The site on the putative mRNA interferase YoeB from Ferruginivarius sediminum poses a problem of mixed chemistry. Its strands and loops set leucine and tyrosine side chains among charged groups and backbone amides, with the start of a helix alongside. A binder has to cover the nonpolar patches without stranding polar groups that give up water.

Target sequence: MRRVEFSSVARRQLARVAKKRPELLSAVFESVADLRLDPFGGLNKPEPLRGSYQGYWSIRLNKKDRLVYTVADDSILVYSVEGHYNDH

Starting nanobody (VHH): QVQLQESGGGLVQAGGSLRLSCAASGNISEDNPMGWYRQAPGKEREFVASIIGEHTTYYADSVKGRFTISRDNAKNTVYLQMNSLKPEDTAVYYCAVNLGPNPRNPEDFLYWGQGTQVTVSS

All structures and effects described here come from computational prediction of the interface, not from measurement. Numbering is sequential along each chain, not an antibody scheme. Every replacement is in the binder, and each variant is compared with the parent sequence, the best design up to that point.

With P101->S applied, binding is predicted to be sharply reduced. In the parent, this CDR3 proline rests against target S52, Y53 and Y56, and its backbone hydrogen-bonds to Y56. The variant cannot be placed reliably. Serine plausibly gives up both the ring's nonpolar surface and its restraint on the loop.

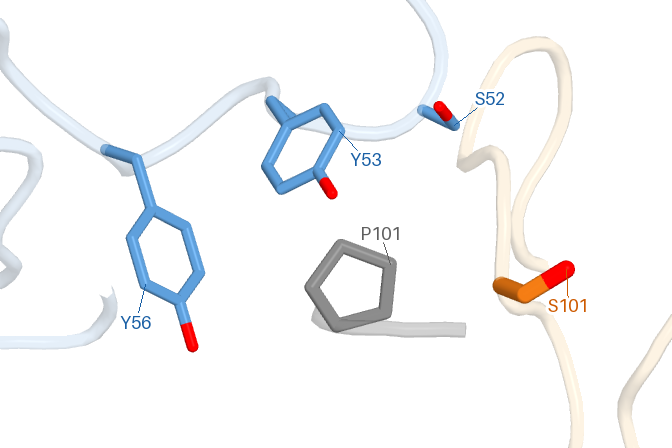
P101->S, overlaid on the parent's pose near target S52, Y53 and Y56, with the old side chain gray, the new one orange and target residues blue. The close-ups each come from a single predicted structure, whose polar contacts are dashed; a bond that most other predictions lack is treated as absent in the text.

One would expect the P101->R variant to bind more weakly than the parent. Its position on the target is also uncertain. Arginine offers more surface than serine, but a flexible, charged chain is probably a poor substitute for a compact ring beside tyrosines.

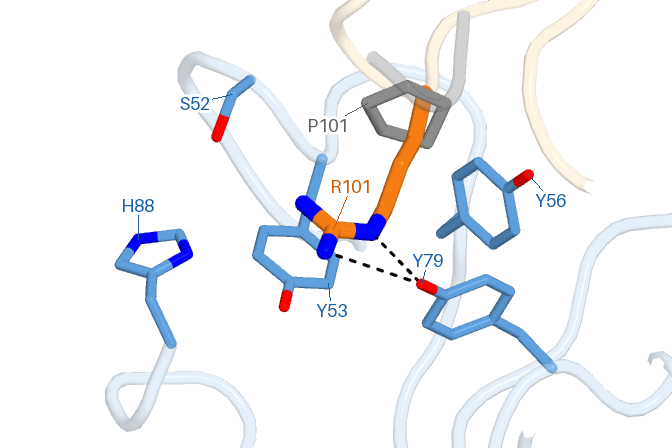
P101->R near target S52, Y53, Y56 and Y79.

Where Y58->F is made, predicted affinity climbs. The CDR2 tyrosine hydrogen-bonds to target T70 and lies against V71 and A72; phenylalanine drops the bond and keeps the A72 contact. The hydroxyl may not repay the cost of shedding its water at this partly nonpolar patch. This variant becomes the parent sequence.

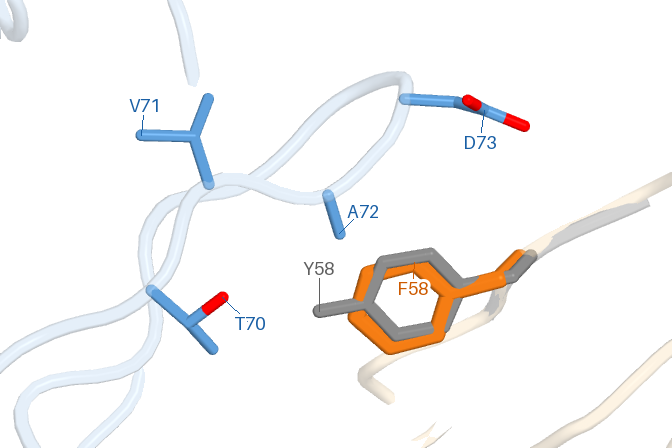
Y58->F near target T70, V71, A72 and D73.

What D108->F does to modelled binding is leave it about as is. The CDR3 aspartate has no lasting partner, whereas phenylalanine reaches target G51 and S52. The added contact brings no clear benefit here, and the parent stays.

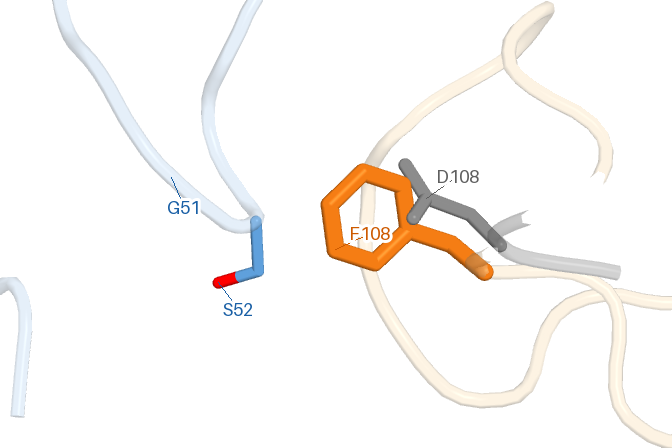
D108->F near target G51 and S52.

The D31->T variant's computed affinity decreases greatly. In CDR1, aspartate sits against target S7 and S8 and hydrogen-bonds to the S8 side chain and the backbone of S8 and V9. A carboxylate suits the free amides at the start of a helix. Neutral, branched threonine likely cannot take over that role, and no dependable complex emerges.

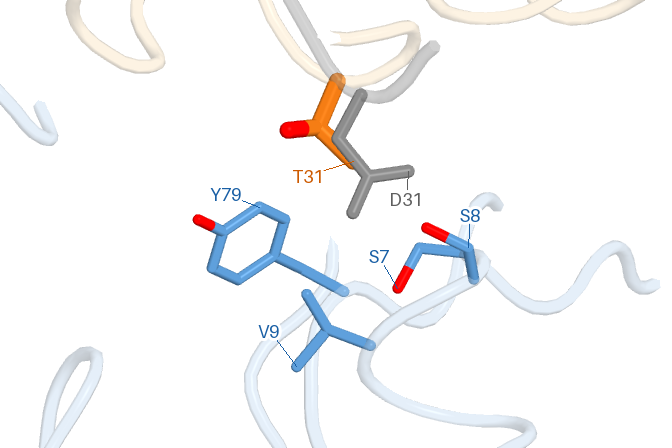
D31->T near target S7, S8 and V9.

The I52->V/N102->R variant is scored against the parent, and its predicted binding is judged far worse. The parent's I52, in CDR2, contacts target L77, while its N102, in CDR3, hydrogen-bonds to the backbone of target Q54. The variant has no trustworthy placement, and this pairing cannot separate the cost of a shorter side chain at 52 from that of a long, charged one at 102.

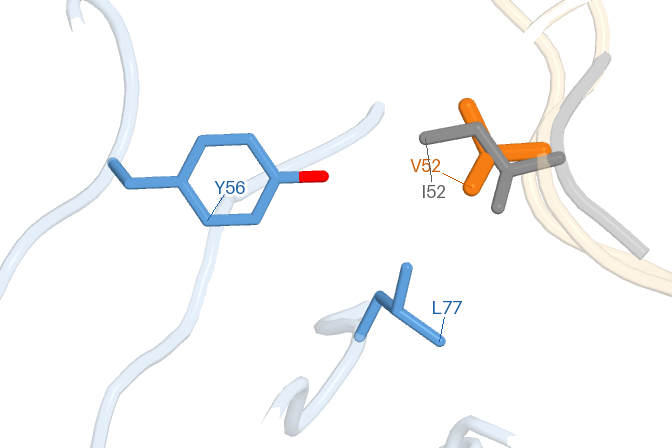
I52->V, overlaid on the parent's pose near target Y56 and L77.

With F58->N/L99->R applied, binding is presumably much reduced, going by the prediction. Asparagine removes the ring that meets target A72, and arginine adds charge at a CDR3 position with no regular target partner. The binding geometry becomes uncertain. Either lost nonpolar contact or a disturbed loop could be responsible.

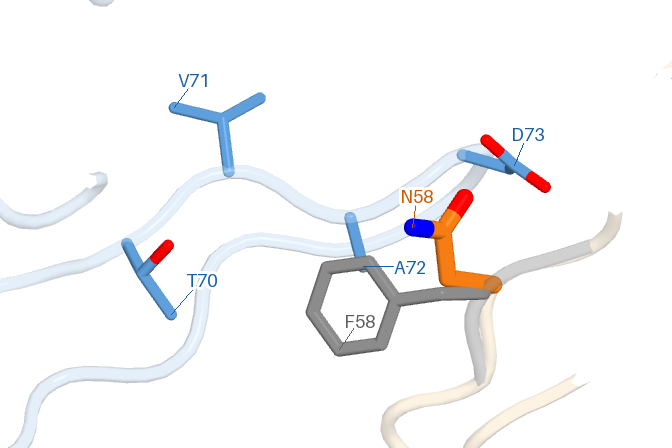
F58->N, overlaid on the parent's pose near target T70, V71, A72 and D73.

One would expect the N105->E variant to bind about as tightly as the parent. This CDR3 asparagine makes no consistent contact, and glutamate only grazes target Q54. The new charge probably remains mostly in water. The parent is retained.

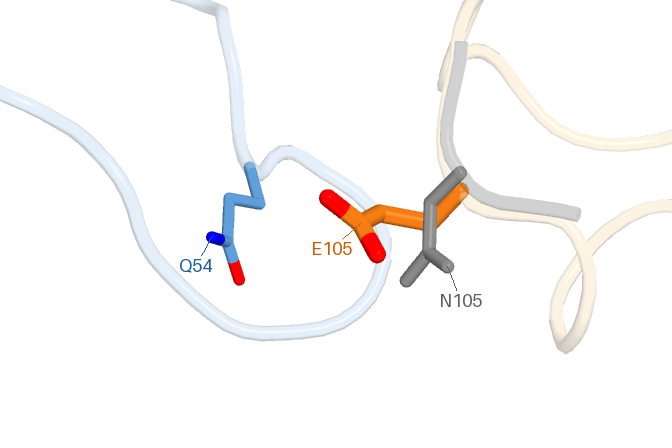
N105->E near target Q54.

Where I52->V is made alone, predicted affinity falls steeply. Valine still meets target L77, but the hydrogen bond from the binder's H55 backbone to target R3 disappears. Losing one carbon may change how CDR2 sits against the strands. This replacement could by itself account for the earlier double variant's result.

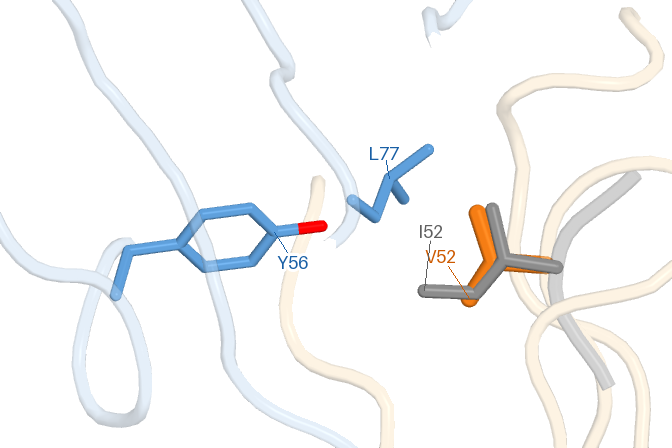
I52->V near target Y56 and L77.

What P101->G does to computed binding is weaken it severely. Glycine has no side chain to set against target S52, Y53 and Y56, and the model settles on no reliable arrangement. As with serine and arginine, the loss is consistent with a need for proline's shape, its stiffness or both.

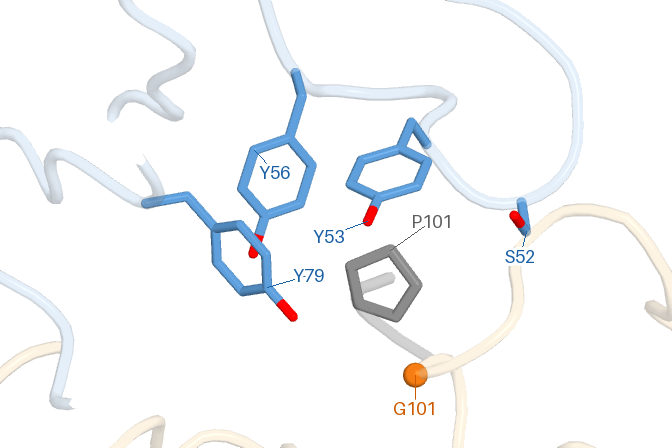
P101->G, overlaid on the parent's pose near target S52, Y53, Y56 and Y79.

The H55->S/N98->S variant's predicted affinity decreases. Serine at CDR2 position 55 keeps the backbone bond to target R3 and trades histidine's contact with target E5 for a hydrogen bond. CDR3 position 98 has no stable target contact with either side chain. The small hydroxyl may not compensate for the lost ring, but an indirect effect from 98 is also possible.

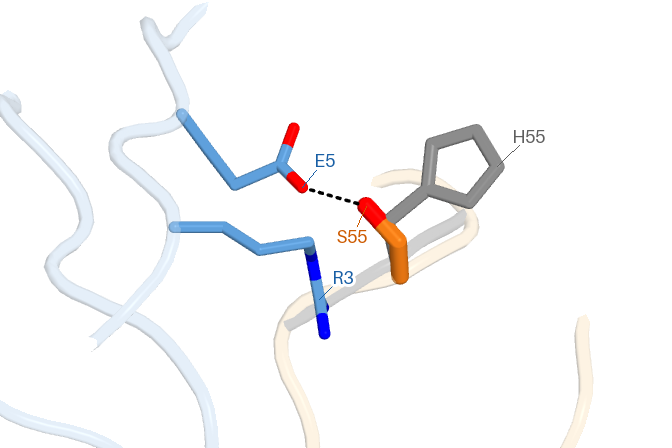
H55->S near target R3 and E5.

Scored against the parent, the D108->A/L110->Q variant is judged about equivalent in modelled binding. Neither CDR3 position engages the target consistently before or after, which probably explains the tolerance. The pair is not carried forward.

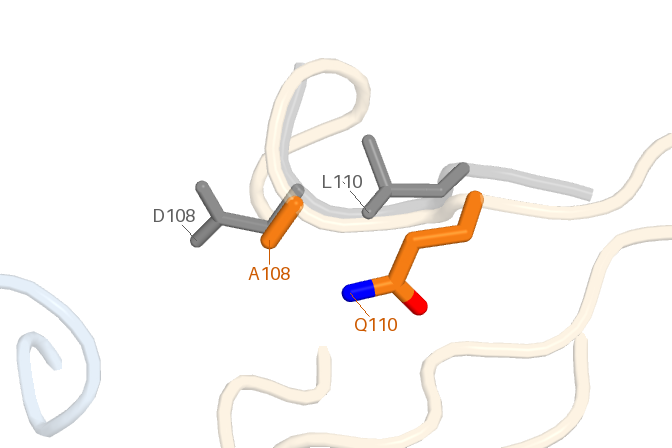
D108->A/L110->Q, with no target residue close enough to be drawn.

With N102->D applied, binding is predicted to be greatly reduced. Asparagine hydrogen-bonds to the backbone of target Q54, while the aspartate variant cannot be positioned with confidence. The two are nearly the same shape, but aspartate is charged and has no side-chain hydrogen-bond donor. If the partner is a backbone carbonyl, attraction would turn into repulsion.

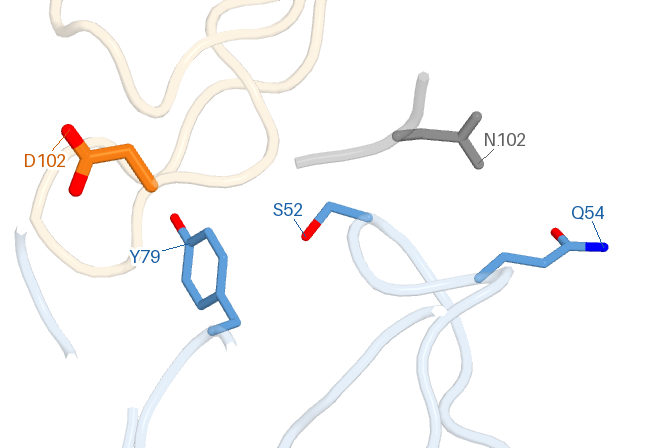
N102->D, overlaid on the parent's pose near target S52, Q54 and Y79.

One would expect the P103->V/D108->F variant to bind more tightly than the parent. Valine, like proline, only brushes target Y56, and phenylalanine again lies against G51 and S52. The binder's N102 also gains a backbone-to-backbone hydrogen bond with target S52. Since D108->F alone changes little, removing this proline may let CDR3 settle closer, though whether valine helps without phenylalanine is untested. Both replacements enter the parent sequence.

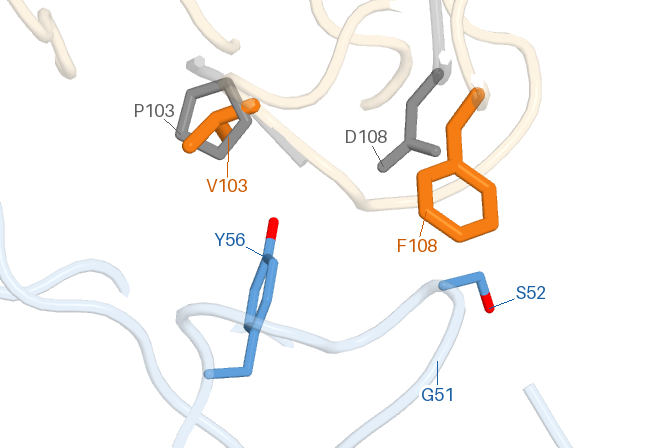
P103->V/D108->F near target G51, S52 and Y56.

Where I52->L is made, computed affinity slips. Leucine keeps the contact with target L77, and the backbones of binder E54, H55 and T56 gain hydrogen bonds to target E5. These contacts do not explain the decline. Taken with valine, the result suggests that both the length and the branching of isoleucine matter.

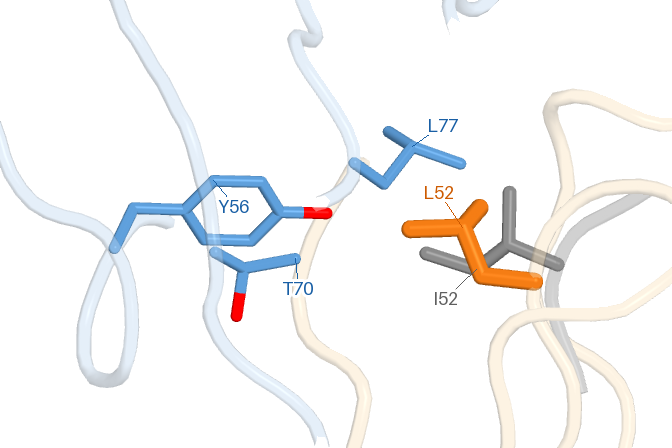
I52->L near target Y56, T70 and L77.

What F58->E/N102->Q does to predicted binding is weaken it greatly. In the parent, F58 covers target T70 and A72, and N102 bonds to the backbone of S52 and Q54. The variant yields no credible placement. A carboxylate near target D73 could be unfavorable, as could an amide extended by one carbon, and their effects cannot be separated.

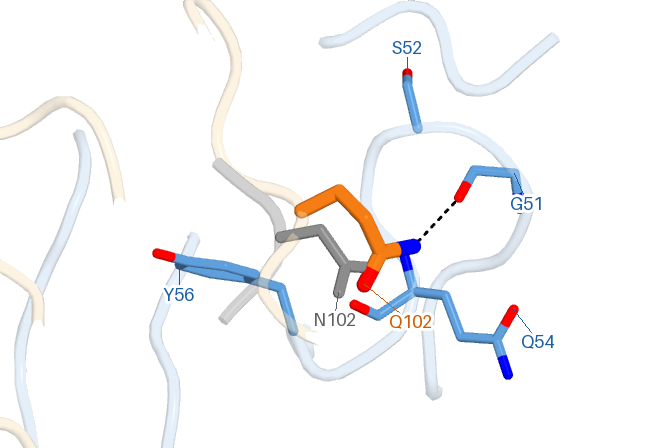
N102->Q near target G51, S52, Q54 and Y56.

The E54->N variant's predicted affinity increases. The CDR2 glutamate has no persistent contact, whereas asparagine's backbone hydrogen-bonds to target E5. The backbones of binder H55 and T56 bond to E5 as well, and I52 gains contact with target Y79. Removing a negative charge probably eases the loop's approach to the E5 carboxylate. Similar bonds accompany a predicted loss with I52->L, so they are not sufficient in themselves. This variant becomes the parent sequence.

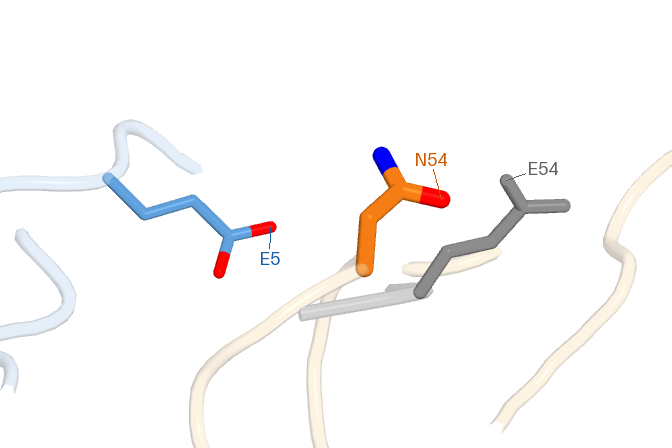
E54->N near target E5.

The best design overall carries E54->N/Y58->F/P103->V/D108->F. It is predicted to bind far better than the starting nanobody, and its interface is modelled with confidence.

Final sequence: QVQLQESGGGLVQAGGSLRLSCAASGNISEDNPMGWYRQAPGKEREFVASIIGNHTTFYADSVKGRFTISRDNAKNTVYLQMNSLKPEDTAVYYCAVNLGPNVRNPEFFLYWGQGTQVTVSS

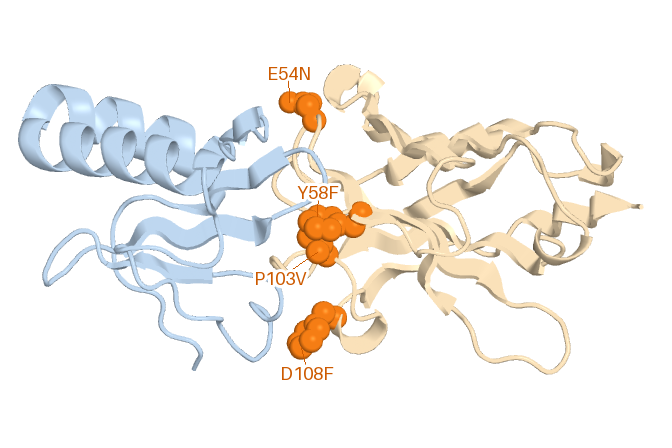
The whole final complex, with the target pale blue, the binder pale orange and the side chains that differ from the start as orange spheres.

For this target, the predictions favor a binder anchored through all three loops. In CDR1, they favor the D31 carboxylate at the helix start formed by target S8 and V9. Binder E30 and framework K64 form salt bridges with target R11 and D73, though neither is varied.

In CDR2, they favor isoleucine at 52 against target L77 and Y79, and neutral asparagine at 54, with the backbone of 54 to 56 bonding to target E5. Phenylalanine is preferred at 58 over target T70 to A72, and histidine more tentatively at 55. In CDR3, they favor proline at 101 among the target's tyrosines, asparagine at 102 facing the backbone of target S52 and Q54, and valine at 103 together with phenylalanine at 108. Positions 105 and 110 tolerate the replacements tried.

The predictions argue against losing the proline at 101, placing negative charge at 54 or 102, and making even conservative-looking swaps of I52 or a threonine swap of D31. Polar replacements for F58 are suspect, although they appear only in double variants. An extra contact or hydrogen bond does not by itself guarantee better predicted binding.